# Tuning a nanobody against glycine cleavage system H protein

The target was the bacterial glycine cleavage system H protein: MNFPADLKYTKDHEWIRVEGDVAYVGITDYAQGELGEIVYVDITTEGETVAKEEVFGTIEAVKTVSDLFMPVSGEVLEVNAELEDAPELVNEDAYGKGWLIKISLTDASELEELLSAEDYQKLIAK

The starting nanobody, numbered sequentially along its chain, was: QVQLQESGGGLVQPGGSLRLSCAASGLIVSRYTASWYRQAPGKERELVATTRAAGGSTQYADSVKGRFTISRDNAKNTVSLQMNSLKPEDTAVYYCNLLRRSLLSAENYWGQGTQVTVSS

The predicted pose of the binder on its target:
Amino acid sequence: MNFPADLKYTKDHEWIRVEGDVAYVGITDYAQGELGEIVYVDITTEGETVAKEEVFGTIEAVKTVSDLFMPVSGEVLEVNAELEDAPELVNEDAYGKGWLIKISLTDASELEELLSAEDYQKLIAK
Amino acid sequence: QVQLQESGGGLVQPGGSLRLSCAASGLIVSRYTASWYRQAPGKERELVATTRAAGGSTQYADSVKGRFTISRDNAKNTVSLQMNSLKPEDTAVYYCNLLRRSLLSAENYWGQGTQVTVSS
């Protein structure tokens, strides 16, 4: 499943899944496929509040290192510790076990600015 | 649409100071990694200082550590380079660079440069 309809998406290829008072954030299945094998994920913002579109970490594929941007403002509650030993979970299960951070929302109205699955599909079809 | 304008260059004696400024329009500077590069005649452009997006690390070339300071002013949407204890070898055109490297793309903007000349 490439574009789960219950998610919101950014133009920078992050997804967010809101679950009550918290949300999970990761990179899309499209992005992991285009990047290739993920070899390292570096997120040191656990416990910090990070604003929308600010950097919360970096991700390294074989040939590139990219910044990861917050889809919405929030406090980083938890970093997925499994990615230290198994960064390939981002490739294998981008919307599930490959999640990157769990956050609490500090401004839920920012969700309205994000892309639906349909709009994200239109963005990458270009 | 996006424009970067450097200012603050000029002629200064050895040991003097200058403050360079980079004003941006069409983007929000705090969302970019900001860097200053310099290029002396006949040499390749080299990194002088860089500061990652808000809350990020700051790094300097060894030749300028302790003398130069990069900083941001989010209210003015600017990045600055304070250059102290200037030496003749600091003579170069200085360029502002804003970089945003996302997962599948990069936005990379350069200013036109400002001349710094350190001479007696």

All structures and mutation effects described here were computed, not measured in experiments.

## Around the target's S66 and D67

The first variant changed the nanobody's T to N at position 33 in CDR1 and R to Q at position 101 in CDR3. It was predicted to bind better, and both mutations were kept. T33 had made no steady contact, whereas N33 hydrogen-bonded to target D67, plausibly because its amide reached farther. Position 101 kept its backbone-to-backbone hydrogen bond with D67. Elsewhere, binder R31 gained a salt bridge to target E54, and binder A54 settled against target V55.

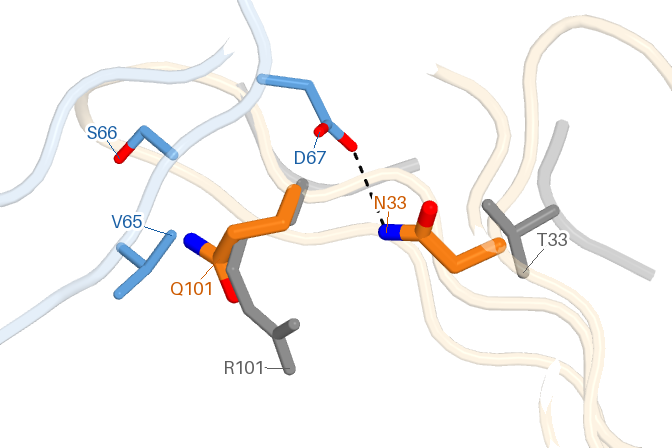
T to N at position 33 and R to Q at position 101, with old side chains in gray, new ones in orange, and target V65, S66 and D67 in blue. The close-ups each come from a single predicted structure, whose polar contacts are dashed; the text counts only contacts that most of the models share.

Next came R to K at position 100, L to Y at position 103 and L to Q at position 104, all in CDR3. The modelled interface deteriorated sharply relative to the best design so far, and the nanobody could not be placed reliably. Its R100 had formed a salt bridge with target D12, L103 had nestled against target H13, I27 and L68, and L104 had covered target H13, Y30, A31, E34 and L35. More polar side chains probably suited the leucines' largely hydrophobic site poorly.

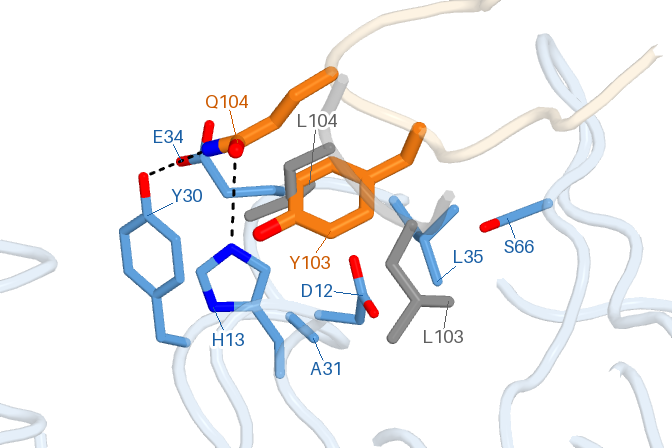
L to Y at position 103 and L to Q at position 104, near target H13, Y30 and L35.

## The V55 patch

Changing I to T at position 28, A to L at position 54 and N to D at position 108 was predicted to improve binding, and this became the best design so far. The contacts did not show why. In CDR2, L54 lay against target V55 and G57, as alanine had. Binder T28 still only grazed target E54, position 108 still had no steady partner, and binder A53 lost its contact with V55.

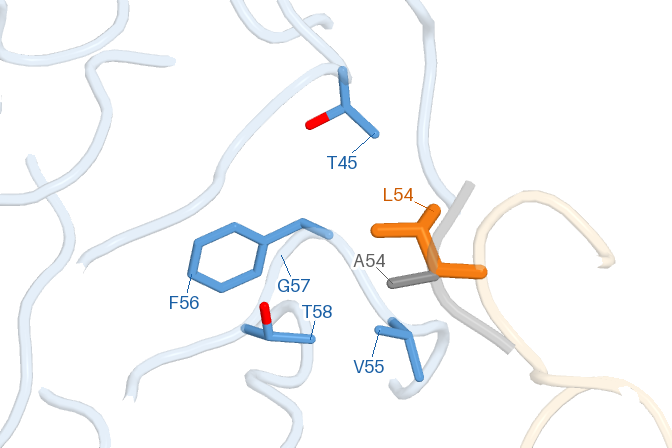
A to L at position 54, beside target T45, V55 and G57.

## CDR3 and the surface around H13

A variant with R to L at position 100 and L to T at position 104 was predicted to bind far worse. L100 still rested on target F69 but had no charge to pair with D12. The smaller, polar T104 hydrogen-bonded to target H13 while giving up Y30, A31 and L35. CDR1 was affected too: R31 traded its salt bridges with target E53 and E54 for a pairing with D12, and N33 let go of target D67.

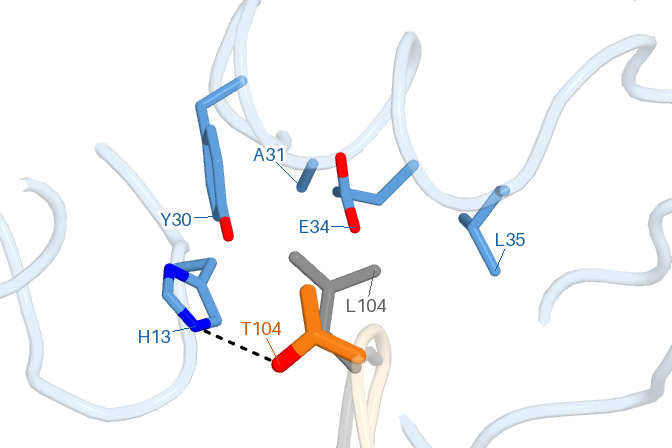
L to T at position 104, facing target H13, Y30, A31, E34 and L35.

With N to S at position 33, L to M at position 54 and L to G at position 103, the modelled interface deteriorated greatly. No dependable binding arrangement emerged. Glycine has no side chain to fill the space beside target I27 and L68, a likely cost, although replacing the asparagine that bonded to target D67 may also have mattered.

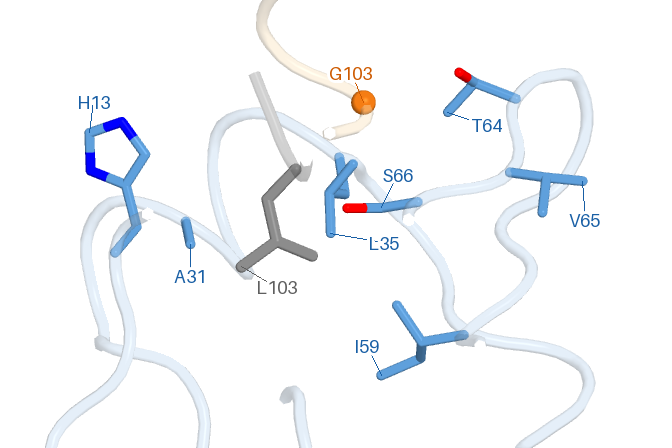
L to G at position 103, among target H13, L35, I59 and S66.

The next variant combined T to I at position 28, L to F at position 54 and L to S at position 103. It was predicted to bind much worse, and its position on the target was uncertain. Isoleucine had occupied position 28 in earlier, well-defined complexes, so suspicion fell on the bulkier F54 and especially on the small, polar serine in a hydrophobic site.

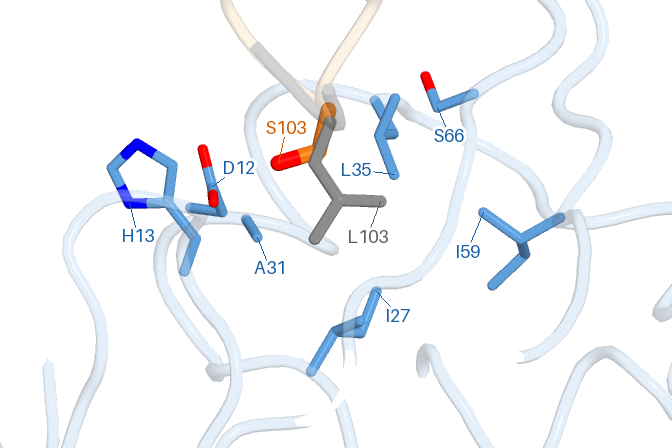
L to S at position 103, near target H13, I27 and L35.

Mutating T to N at position 28, R to F at position 100 and L to I at position 104 was predicted to impair binding severely. There was no trustworthy complex to inspect. Phenylalanine could not replace arginine's salt bridge to target D12, and isoleucine, which branches closer to the backbone than leucine, may have fitted the target's helical surface less well.

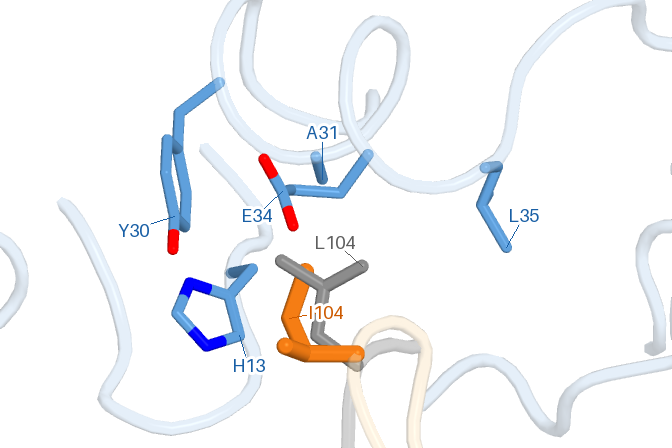
L to I at position 104, beside target H13, Y30, E34 and L35.

## The acidic residues E53, E54, D12 and D67

Another variant carried S to N at position 30, R to H at position 31 and S to N at position 102. Its modelled interface deteriorated markedly. N30 preserved serine's hydrogen bond to target E54, but H31, shorter than arginine and mostly neutral, touched target E53 without forming salt bridges to it or to E54. Binder N33 and R52 also lost their links to target D67, and L103 came away from target L68.

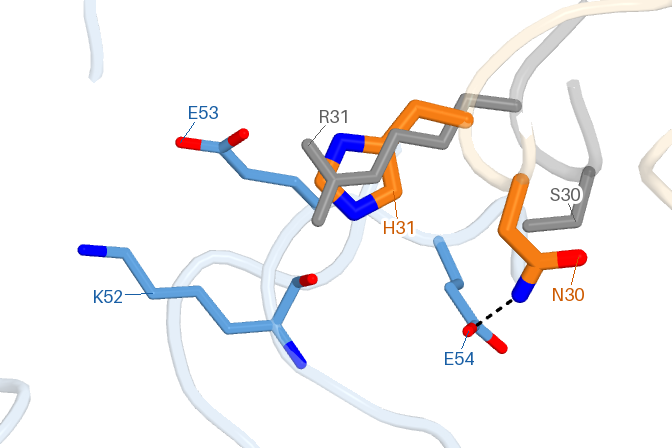
S to N at position 30 and R to H at position 31, near target K52, E53 and E54.

Together, R to Y at position 31, R to N at position 100 and L to S at position 103 were predicted to impair binding greatly. The nanobody found no convincing placement. It had lost the positive charges facing target E53, E54 and D12 along with a hydrophobic anchor, so no single mutation could be blamed.

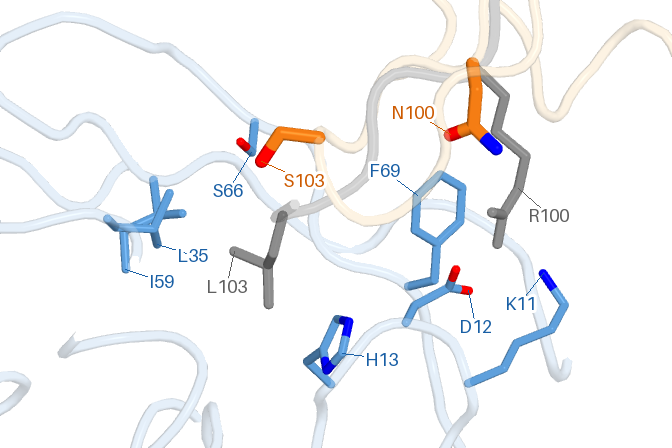
R to N at position 100 and L to S at position 103, overlaid on the earlier design's pose near target D12, H13 and F69.

Pairing L to T at position 54 with R to L at position 100 gave a variant predicted to bind far worse. T54 kept the contacts with target V55 and G57, and L100 stayed against target F69. As in the earlier L100 variant, however, the salt bridge from position 100 to target D12 vanished, as did those from binder R31 to target E53 and E54. The repetition suggested that leucine here also unsettled CDR1.

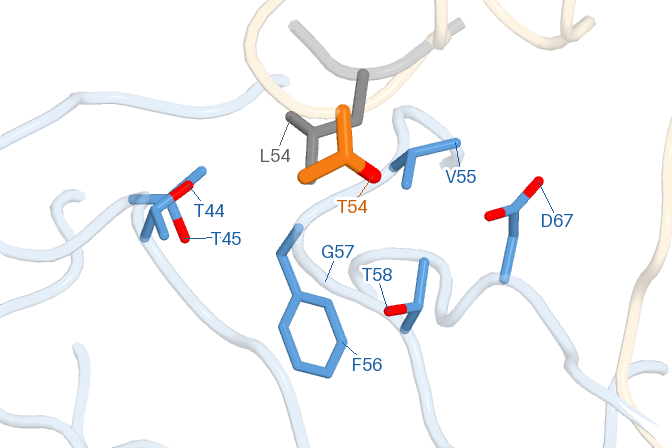
L to T at position 54, beside target V55, F56 and G57.

After R to H at position 52 and S to E at position 102, the modelled interface deteriorated. In CDR2, R52 had formed a salt bridge with target D67, whereas histidine found no lasting partner. E102 kept the backbone hydrogen bond to target S66 and reached F69, but it placed a negative charge near target D12, where repulsion was likely.

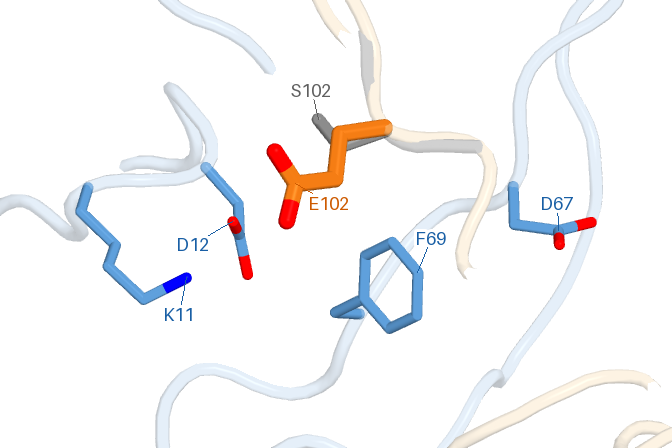
S to E at position 102, near target K11, D12 and F69.

## The core and rim of the interface

The following variant changed T to P at position 28, L to A at position 54 and Q to R at position 101. It was predicted to bind much worse, although the contacts changed only modestly. P28 no longer brushed target E54, A54 kept target V55 but lost G57, and R101 retained its backbone bond to target D67 while also touching S66. Undoing mutations from earlier successful variants may have hurt, as may proline's constraint on the CDR1 backbone.

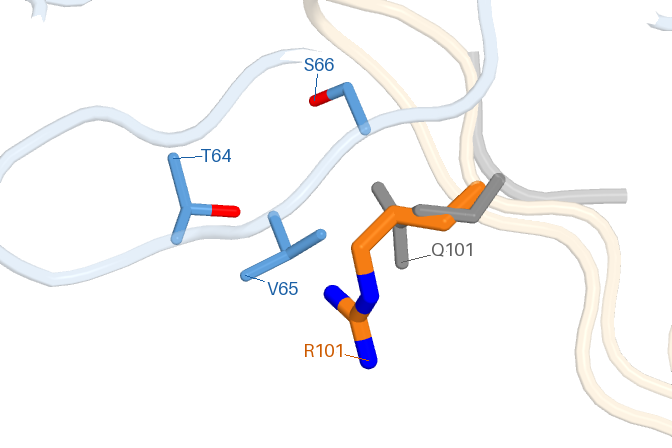
Q to R at position 101, alongside target T64, V65 and S66.

Introducing L to F at position 103 and E to R at position 107 was predicted to impair binding strongly. F103 kept leucine's partners and also pressed against target A31, L35, I59 and S66, while position 107 still made no steady contact. Nearby, binder L104 lost target A31, and binder S102 lost its backbone bond to target S66, though it gained a hydrogen bond to D12. The ring may have crowded the loop, but an effect of the charge reversal could not be excluded.

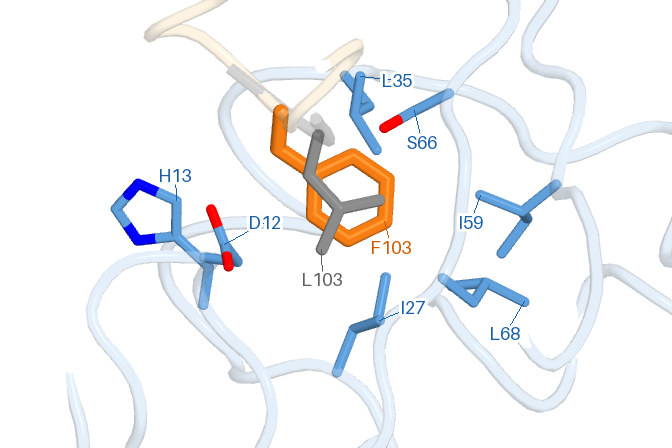
L to F at position 103, among target H13, I27, L35, I59 and L68.

With R to Q at position 31, L to D at position 103 and L to N at position 104, the modelled interface deteriorated drastically. No reliable complex formed in the prediction. Burying a carboxylate and an amide where the leucines had sat would probably be costly, since both favor water, and glutamine offered no charge to target E53 and E54.

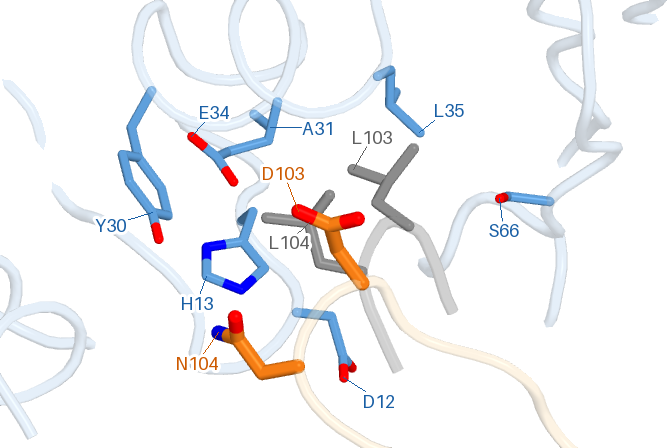
L to D at position 103 and L to N at position 104, overlaid on the earlier design's pose near target H13, Y30 and L35.

A variant confined to CDR1, T to G at position 28 and R to Y at position 31, was predicted to bind far worse. Tyrosine only skimmed target E53 and E54, where arginine had formed salt bridges. G28 made no steady contact, and binder S30 lost its hydrogen bond to E54. The missing charge was a likely cause, though glycine may also have loosened the loop.

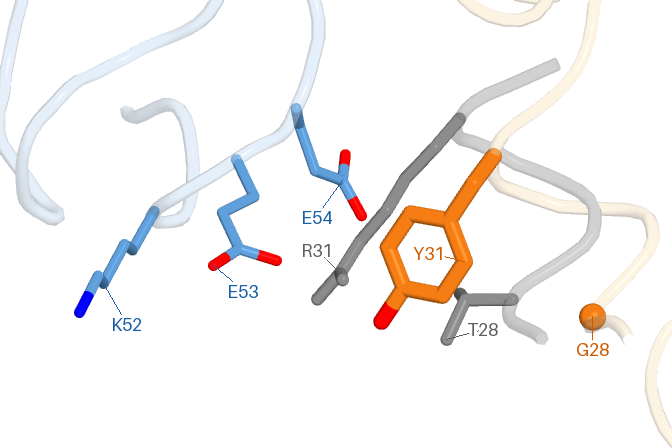
T to G at position 28 and R to Y at position 31, near target K52, E53 and E54.

## The surfaces beside D12 and V55

Exchanging R to K at position 100 and S to Y at position 102 was predicted to impair binding. Lysine kept the positive charge and the contact with target F69, yet made no salt bridge to D12, hinting that arginine's reach and shape mattered. The large Y102 lay against both of those target residues and may have competed for room. Binder L103 also lost its backbone bond to target S66, and binder S30 its bond to target E54.

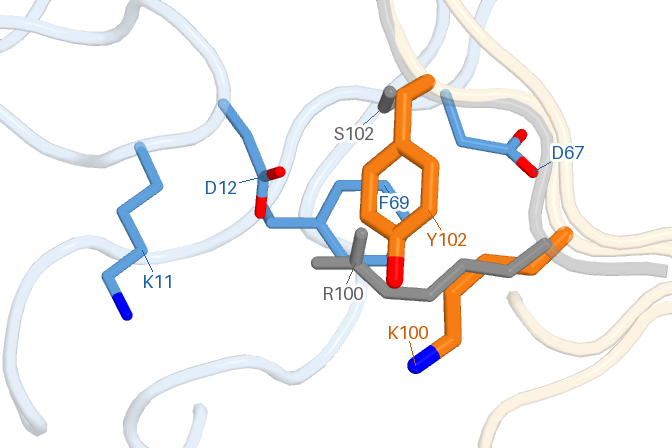
R to K at position 100 and S to Y at position 102, beside target K11, D12 and F69.

Combining V to I at position 29, L to R at position 54 and S to A at position 102 was predicted to improve binding, and these mutations were kept. R54 stayed against target V55, exchanged G57 for T45 and formed a salt bridge with target E48. Its long hydrocarbon stem and charged tip seemed well matched to that patch. A102 preserved serine's contacts with target D12 and S66, while I29, like valine, had no steady partner. Binder A53 also regained target V55, and R100 no longer sat close to the like-charged target K11, so R54 could not take sole credit.

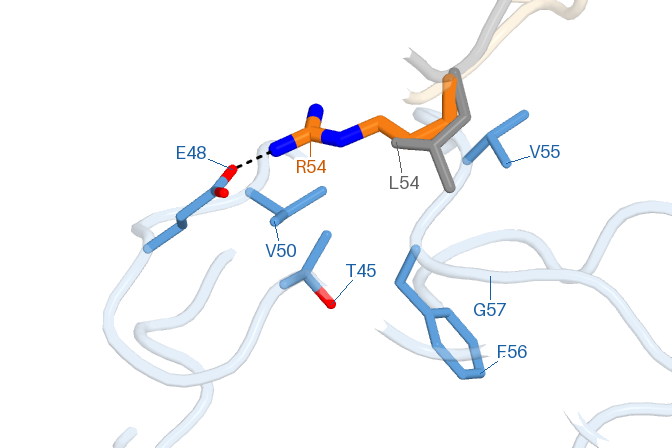
L to R at position 54, near target T45, E48 and V55.

## The whole interface

That variant was the best design overall, with a confidently modelled interface, and it was predicted to bind far better than the starting nanobody. It carried the new residues T28, I29, N33, R54, Q101, A102 and D108.

Its sequence was: QVQLQESGGGLVQPGGSLRLSCAASGLTISRYNASWYRQAPGKERELVATTRARGGSTQYADSVKGRFTISRDNAKNTVSLQMNSLKPEDTAVYYCNLLRQALLSAEDYWGQGTQVTVSS

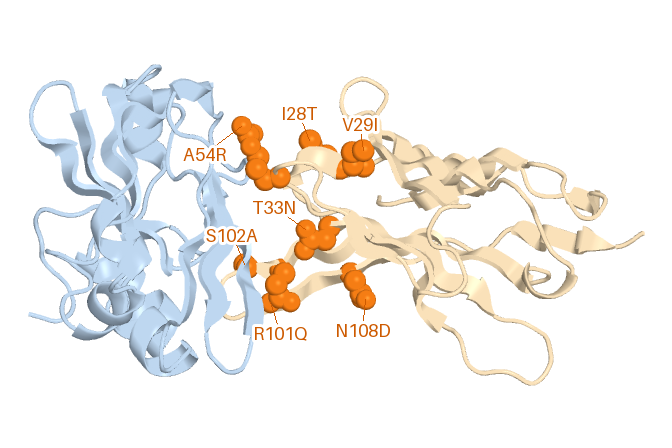
The final complex, with the target in pale blue, the nanobody in pale orange and the side chains that differ from the start as orange spheres.

Because mutations always came in groups, the preferences at single positions remained inferences. At the core, the predictions favored leucines at binder positions 103 and 104, covering the target surface formed by H13, I27, L68 and the helical Y30, A31, E34 and L35. Every variant that replaced either fared far worse, whether the substitute was tiny, polar, charged, aromatic or differently branched. Beside them, binder positions 101 and 102 held target D67 and S66 through backbone hydrogen bonds, with a small alanine or serine preferred at 102.

Around that core, the predictions favored arginines facing the target's acidic residues: binder R31 for E53 and E54, R100 for D12, and R54 for E48. Small polar side chains added hydrogen bonds, from binder S30 to target E54 and from binder N33 to target D67. The changes to avoid, by these predictions, were disturbing the leucine pair, replacing R31 or R100 (even with lysine at 100), and putting a bulky or acidic side chain at position 102 beside target D12.